Biochemist: A leucine on one of the target's strands offers its hydrophobic side chain at this site, near a helix and a polar loop. The target is a DUF2922 domain-containing protein from Holzapfeliella floricola, possibly just one domain of it, and the binder is a nanobody.

Target sequence: MTNETLTLQLEFKDAEKKTRQLNLEHTKQDLSAELVQQAMNQIVTSHLIDKKGVDAYQSPQAARYIRRTVSDVFAAAKN

Starting nanobody: QVQLVESGGGSVQAGGSLRLSCAASGQTSRILVMGWFRQAPGKEREGVAALFVILGATYYADSVKGRFTVSLDNAKNTVYLQMNSLKPEDTALYYCAAALRPGDNMLRPSEYAYWGQGTQVTVSA

Folding the sequences together gives this model.
Amino acid sequence: MTNETLTLQLEFKDAEKKTRQLNLEHTKQDLSAELVQQAMNQIVTSHLIDKKGVDAYQSPQAARYIRRTVSDVFAAAKN
Amino acid sequence: QVQLVESGGGSVQAGGSLRLSCAASGQTSRILVMGWFRQAPGKEREGVAALFVILGATYYADSVKGRFTVSLDNAKNTVYLQMNSLKPEDTALYYCAAALRPGDNMLRPSEYAYWGQGTQVTVSA
Repeated sequence: MTNETLTLQLEFKDAEKKTRQLNLEHTKQDLSAELVQQAMNQIVTSHLIDKKGVDAYQSPQAARYIRRTVSDVFAAAKN
Repeated sequence: QVQLVESGGGSVQAGGSLRLSCAASGQTSRILVMGWFRQAPGKEREGVAALFVILGATYYADSVKGRFTVSLDNAKNTVYLQMNSLKPEDTALYYCAAALRPGDNMLRPSEYAYWGQGTQVTVSA
């Protein structure tokens, strides 16, 4: 059996041109680029300022689904 | 600029079900996340469930996982909380809330800008 997770990663540049990522689980699958960009634009217009005064989510860069699969080669027996 | 109105509260016996509704109006296009919170007498307000409106991400408190389901009707700007297998400890005033920005923990009350008036849920043994 293979354990599998699906994450929607939203990638932004902050006001200092550094990459910031917001990772969401249990999202709708097969979201269109239009809907994802709409949600990312909501996040940009929220103007979330972090503790150091940086606009954390200034411009959308990318969004991607990340599928992670784990297959154990070995697992110790449990009591 | 966003108004939230809860409904659907009431009294049920343990094991019963209720569905809460939260109708949103005003500048609803700004809402990123809708959340459900509850507060029992003498306790602090706690997060129950949250839903990212466009993206559909859902979050639940451990105490309600498997029993409660949050959902959205986009056409009506209404979020629901389906509460099944209710227990006396679920008795509380339930609030709907809206957040305009993401946070580290969407079950935290401080992440939410707009709040409803609350609807009472009472579960008898």

How do they meet?

Structural biologist: Every structure and outcome here is a computed prediction, plausible but untested by experiment. Numbering runs sequentially along each chain, without an antibody scheme. In the binder's CDR2, Phe52 rests on that leucine, target Leu24. CDR1 meets target Gln42 on the helix, and CDR3 reaches target Ile43 and Ser46. This design is our first reference, meaning the best so far.

Biochemist: Trial 1 is G56S. What happens?

Structural biologist: Binder Gly56 only brushes target His26, Thr27 and Lys28. With serine, predicted affinity is lower. Binder Tyr59 gains contacts with target Glu25 and His26, but binder Leu55 loses target Leu8 and its backbone hydrogen bond with Lys28. Binder Arg101 also loses its bond to target Ser46. A side chain here probably distorts CDR2.

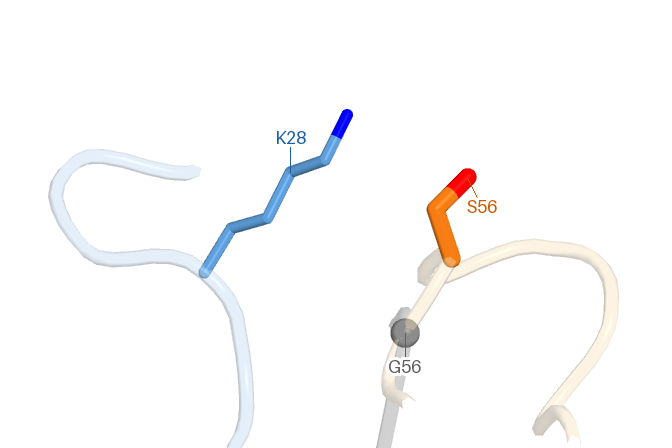
G56S beside target Lys28, with the old residue gray, the new one orange and the target's residues blue. The close-ups each come from a single predicted structure, whose polar contacts are dashed; some don't hold up in repeat predictions, and the text doesn't count them.

Biochemist: What about F52L+V53I in trial 2?

Structural biologist: Binder Phe52 lies against target Leu24, while binder Val53 grazes target Lys28. Predicted affinity is far lower, and the binder has no reliable placement. Losing the broad aromatic face may matter, but the substitutions can't be separated.

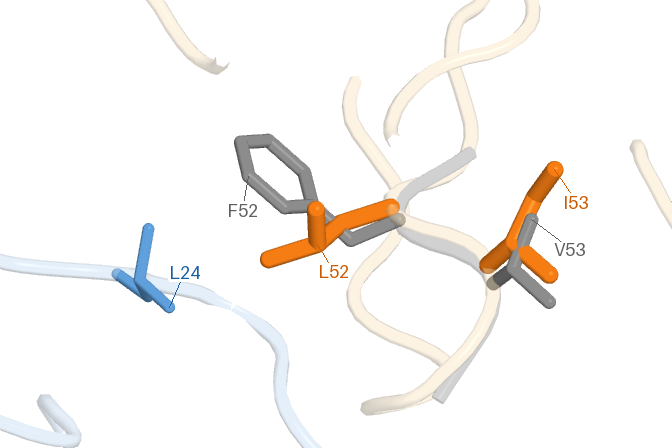
F52L+V53I, with target Leu24.

Biochemist: Trial 3 is L55R. What surrounds that leucine?

Structural biologist: Target Leu8, Leu24, Leu31, Val36 and Ala39, while its backbone bonds with that of target Lys28. Arginine gives much lower predicted affinity and no dependable pose. A long, charged side chain presumably fits badly in this hydrophobic pocket, where it would have to shed its water.

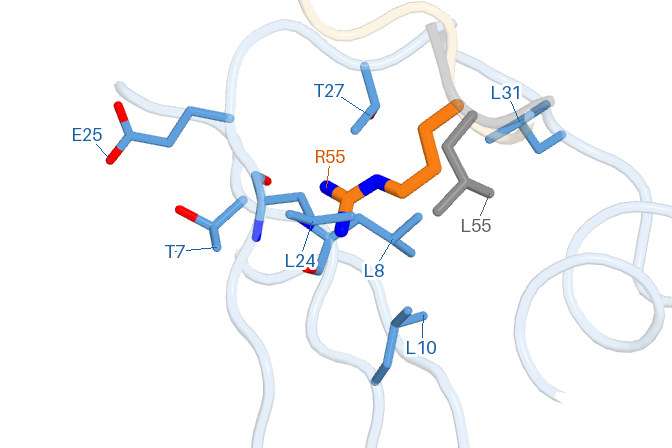
L55R laid onto the reference's pose, with target Leu8, Leu24, Thr27 and Leu31.

Biochemist: And trial 4, A57G?

Structural biologist: Binder Ala57 lightly touches the target from Leu24 to Thr27. Without its methyl group, predicted affinity is far lower. Binder Thr58 gains a backbone hydrogen bond to target His26, and binder Tyr59 meets target Leu24, so the contacts don't explain the loss. Glycine may make the loop too flexible.

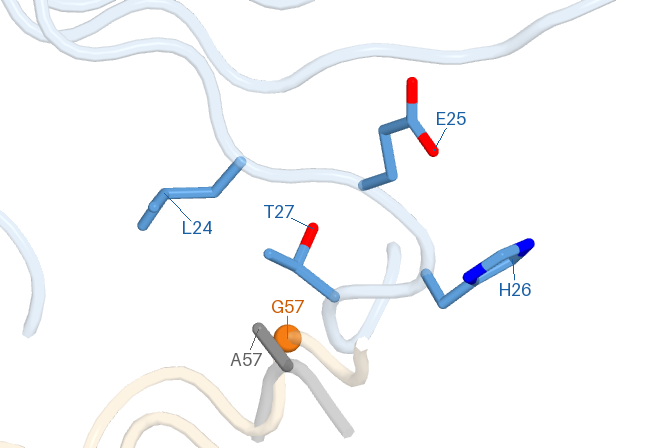
A57G, with target Leu24, Glu25, His26 and Thr27.

Biochemist: Trial 5 changes CDR1 and CDR3 with I31H+P102I.

Structural biologist: The backbone of binder Ile31 bonds to target Gln42, and binder Pro102 sits against target Leu22, Ile43 and Tyr57. The pair has much lower predicted affinity. No trustworthy pose emerges, so I can't assign the damage to either substitution.

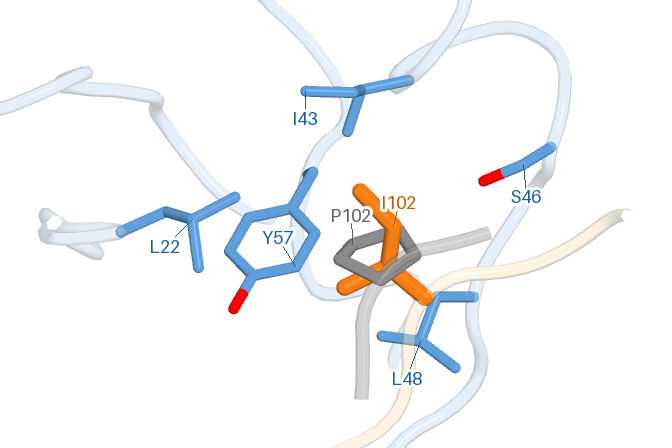
P102I, with target Leu22, Ile43, Ser46, Leu48 and Tyr57.

Biochemist: How does L32I+G56Y fare in trial 6?

Structural biologist: Binder Leu32 contacts target Gln42 and Ile43, and Gly56 skims the target's polar loop. Predicted affinity comes out far lower. Ile32 keeps only target Ile43, and Tyr56 finds no steady partner. Binder Leu55 and Arg101 lose the same contacts as with G56S, which casts suspicion on the tyrosine without isolating it.

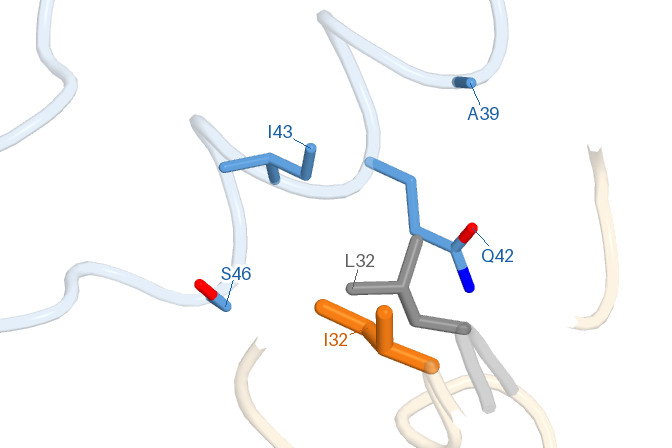
L32I, with target Ala39, Gln42, Ile43 and Ser46.

Biochemist: Trial 7 is G56Q+Y59F.

Structural biologist: Both old residues make only glancing contact, Gly56 with that loop and Tyr59 with target Leu24 and Glu25. Predicted affinity is much lower. Binder Phe59 settles against target Leu24 and binder Phe52 reaches target Ile43, but Leu55 again loses target Leu8 and the Lys28 bond. The added hydrophobic contact apparently can't compensate.

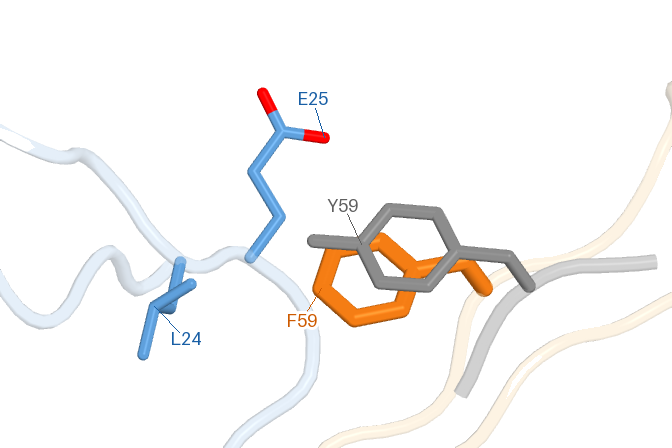
Y59F, with target Leu24 and Glu25.

Biochemist: What does G56T do alone, in trial 8?

Structural biologist: Replacing the glycine beside target His26, Thr27 and Lys28 leaves predicted affinity far lower. Thr56 only grazes Lys28. Binder Tyr59 gains a bond to the backbone of target Glu25, while binder Leu55 suffers the same losses as before. This turn may need a backbone shape that glycine adopts easily and branched threonine resists.

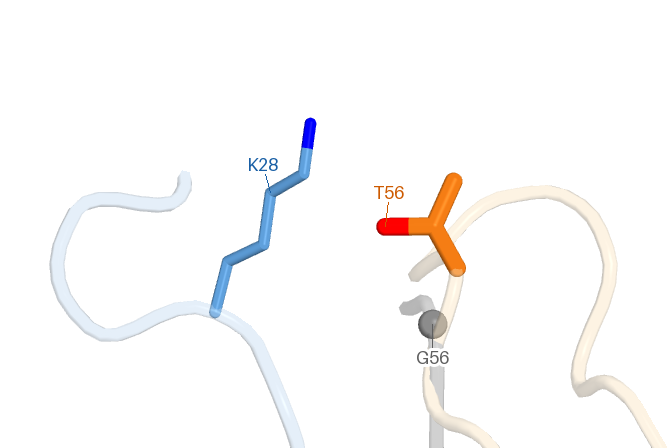
G56T, with target Lys28.

Biochemist: And I54Q+G56L, trial 9?

Structural biologist: Binder Ile54 leans on the target helix at Leu35, Gln38 and Ala39, and Gly56 lies near target Lys28. The result is much lower predicted affinity, with the pose uncertain. A polar amide may suit that helix patch poorly, though losing the glycine could be enough.

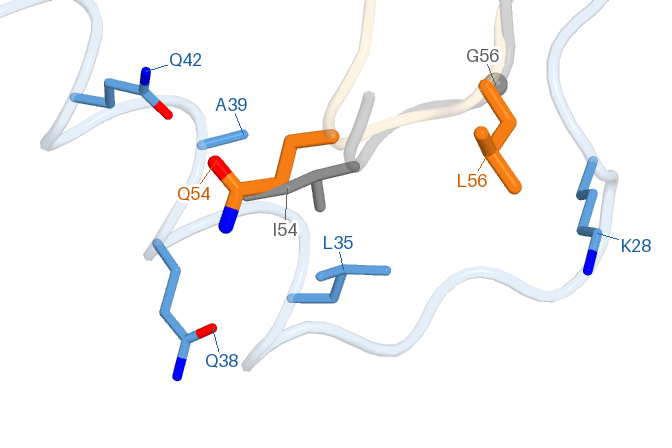
I54Q+G56L, with target Lys28, Leu35, Gln38, Ala39 and Gln42.

Biochemist: Trial 10 brings I31N+G56Q.

Structural biologist: Binder Ile31 holds target Gln42 through its backbone, and Gly56 borders the target's loop. Again predicted affinity is far lower, and there is no reliable pose to inspect. That fits a need for glycine at 56, leaving the asparagine's effect unknown.

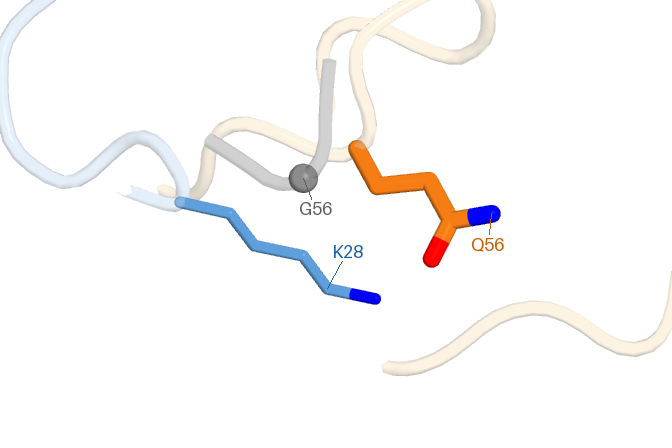
G56Q, with target Lys28.

Biochemist: What comes of R30T+L100Y in trial 11?

Structural biologist: Binder Arg30 and Leu100 both just reach target Gln42, and Leu100 also brushes target Ser46. Predicted affinity is about the same, so the starting design remains the reference. Tyr100 lies more fully against Ser46, while Thr30 stays marginal. Both positions seem peripheral.

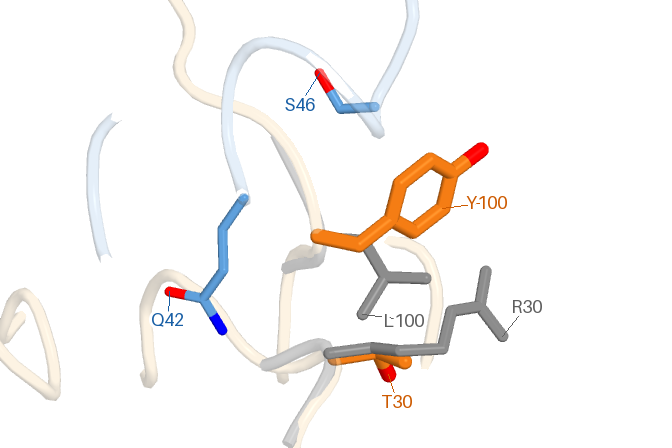
R30T+L100Y, with target Gln42 and Ser46.

Biochemist: Trial 12 is P102L.

Structural biologist: Binder Pro102 touches target Leu22, Ile43 and Tyr57. With leucine, predicted affinity is higher, and this becomes the reference. Leu102 keeps Ile43 and Tyr57 and adds a backbone hydrogen bond to target Ser46, although binder Ser29 and Ile31 lose theirs to target Gln42. Unlike proline, leucine has a backbone NH to donate, which may explain the gain.

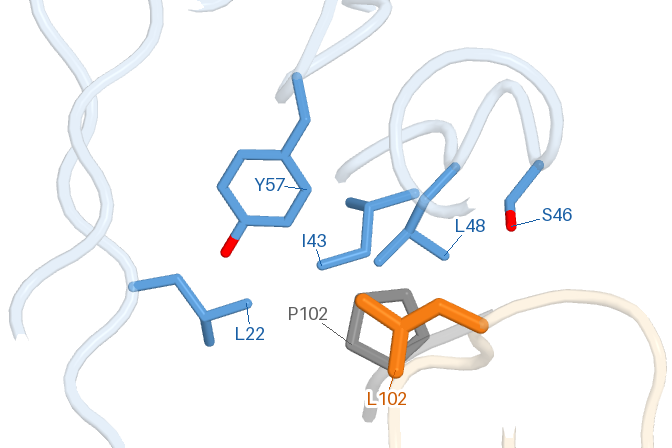
P102L, with target Leu22, Ile43, Ser46, Leu48 and Tyr57.

Biochemist: On that background, what does trial 13, R30S+A57V, do?

Structural biologist: Binder Arg30 grazes target Gln42, and binder Ala57 now rests on target Leu24. Predicted affinity is much lower. Ser30 stays marginal and Val57 adds target Thr27, but binder Leu102 loses target Tyr57. Valine could be too bulky and shift the binder, though the serine may contribute.

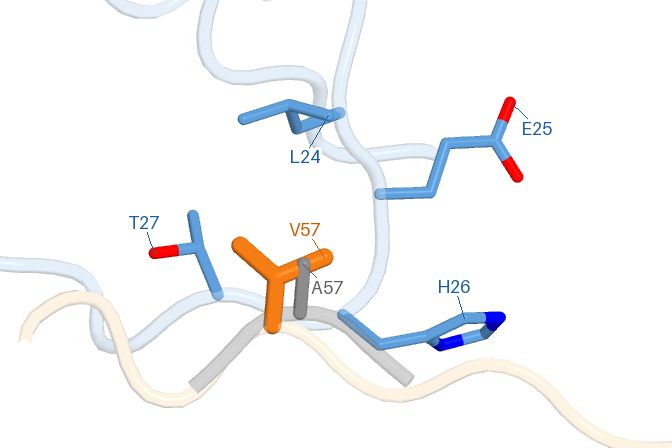
A57V, with target Leu24, Glu25, His26 and Thr27.

Biochemist: And L55V in trial 14?

Structural biologist: In this reference, binder Leu55 contacts target Leu8, Leu31, Val36 and Ala39. Valine leaves predicted affinity essentially unchanged and isn't carried forward. It touches target Leu8, Thr27 and Leu31 and preserves the backbone bond with Lys28. A smaller hydrophobic residue seems sufficient here.

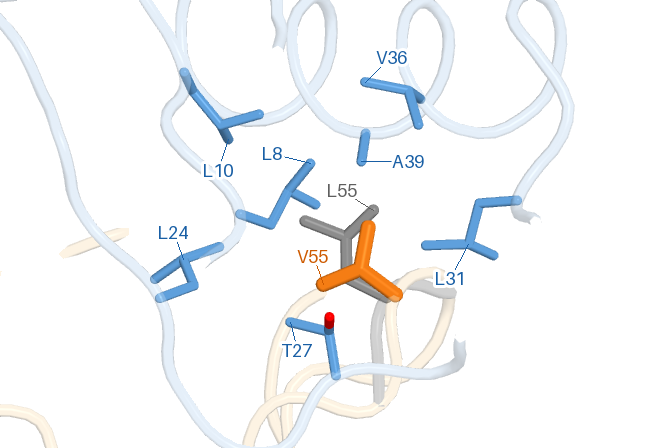
L55V, with target Leu8, Thr27, Leu31, Val36 and Ala39.

Biochemist: Trial 15 is I31R+D104L.

Structural biologist: Binder Ile31 now has little contact with target Gln42, and binder Asp104 little with target Leu48. There is no appreciable change in predicted affinity, and the reference stays. Arg31 remains at the fringe, while Leu104 lies against Leu48, perhaps too exposed to add much.

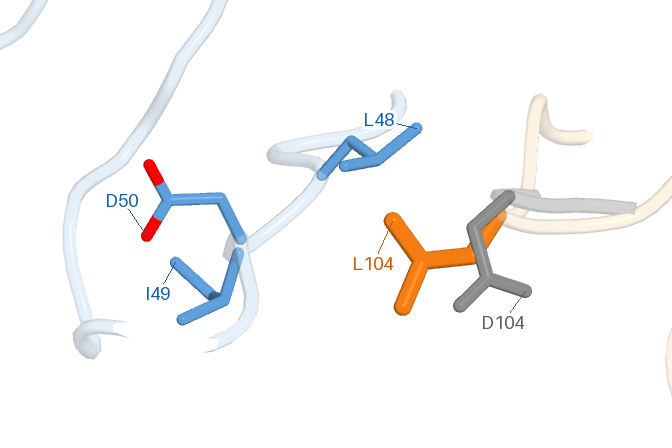
D104L, with target Leu48, Ile49 and Asp50.

Biochemist: What about L32I+L55V in trial 16?

Structural biologist: Binder Leu32 meets target Gln42 and Ile43, and Leu55 occupies the hydrophobic pocket. Predicted affinity is higher, so both substitutions join Leu102 in the reference. Ile32 keeps target Gln42, and Val55 touches target Thr27 and Leu31 with the Lys28 bond intact. Binder Phe52 gains target Ala39 and Ile43, and binder Thr58 bonds to target His26, though Leu102 loses target Tyr57. Since L55V alone is neutral, Ile32 probably helps, at least alongside valine, perhaps by making room for Phe52.

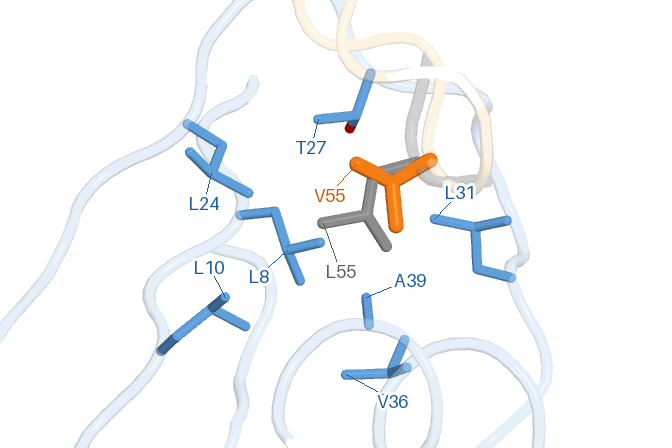
L55V, with target Leu8, Leu24, Thr27 and Leu31.

Biochemist: Trial 17 is T58K+L102Y.

Structural biologist: Binder Thr58 pairs backbone to backbone with target Glu25 and bonds to His26. Binder Leu102 contacts target Ile43 and bonds to Ser46. Together the substitutions give higher predicted affinity, and both enter the reference. Lys58 keeps the Glu25 pairing, lies along His26 and bonds to its backbone. Tyr102 retains the leucine's contacts and adds target Leu22 and Leu48, while binder Val55 loses target Thr27. The ring plausibly covers more hydrophobic surface, but either substitution could supply the gain.

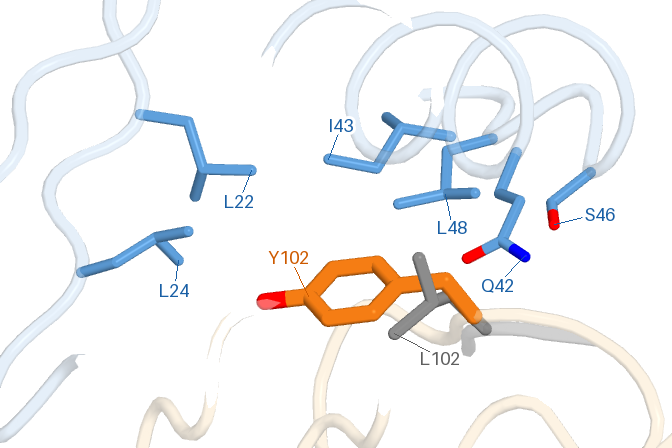
L102Y, with target Leu22, Ile43, Ser46 and Leu48.

Biochemist: And trial 18, I32L+F52N?

Structural biologist: Binder Ile32 touches target Gln42, and binder Phe52 spans target Leu24, Ala39 and Ile43. Predicted affinity is far lower. The binder adopts a different pose, with Leu32 lacking a stable partner and Asn52 only skimming target Ala39 and Gln42. Earlier references accommodate Leu32, so the likelier cause is a small polar residue replacing the ring that bridges strand and helix.

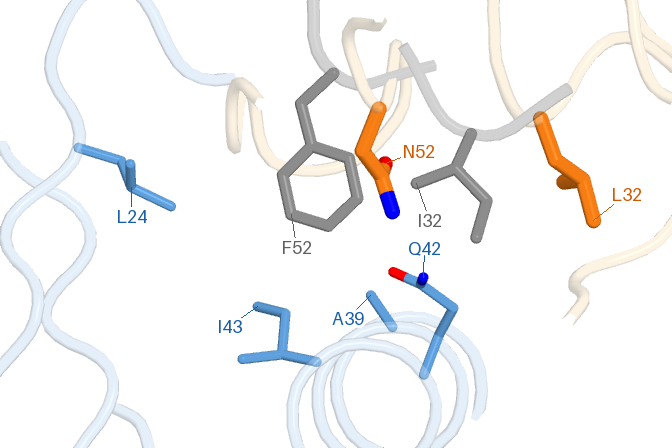
I32L+F52N, with target Leu24, Ala39, Gln42 and Ile43.

Biochemist: Which design is best overall?

Structural biologist: The one from trial 17, carrying L32I+L55V+T58K+P102Y relative to the start. Its predicted affinity is far higher than the starting design's, and its interface is modelled with confidence.

Its sequence: QVQLVESGGGSVQAGGSLRLSCAASGQTSRIIVMGWFRQAPGKEREGVAALFVIVGAKYYADSVKGRFTVSLDNAKNTVYLQMNSLKPEDTALYYCAAALRYGDNMLRPSEYAYWGQGTQVTVSA

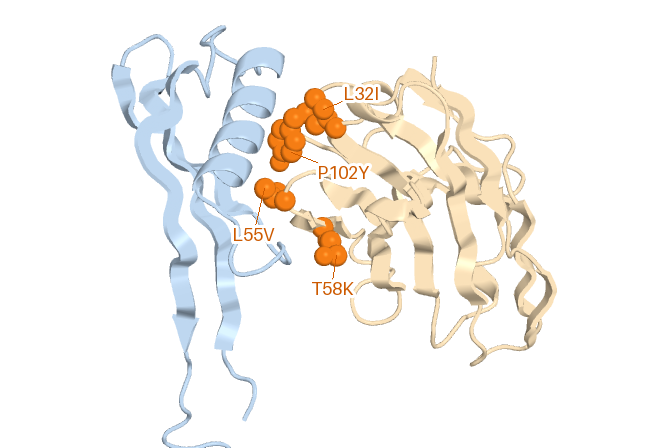
The whole final complex, with the target pale blue, the binder pale orange and side chains that differ from the start as orange spheres.

Biochemist: So what does this target want from a binder?

Structural biologist: The predictions favor hydrophobic cover across its strand and helix, edged by backbone hydrogen bonds. CDR2 supplies much of this: aromatic Phe52 over target Leu24, Ala39 and Ile43, aliphatic Ile54 against target Leu35, Gln38 and Ala39, and valine or leucine at 55 beside target Leu31. The backbones of binder residues 55 and 58 pair with target Lys28 and Glu25, and between them the binder does best with Gly56 and Ala57.

In CDR3, the predictions favor Arg101 bonding to target Ser46 and, at 102, a large hydrophobic or aromatic residue whose backbone can do likewise. Binder Ile32, Lys58 and Tyr102 belong to the best design, though each is supported only as part of a pair.

They disfavor arginine at binder position 55, replacing Gly56 and, less certainly, resizing Ala57 or removing the Phe52 ring. Extra contact at the rim, from binder positions 100 or 104, brings no evident predicted benefit.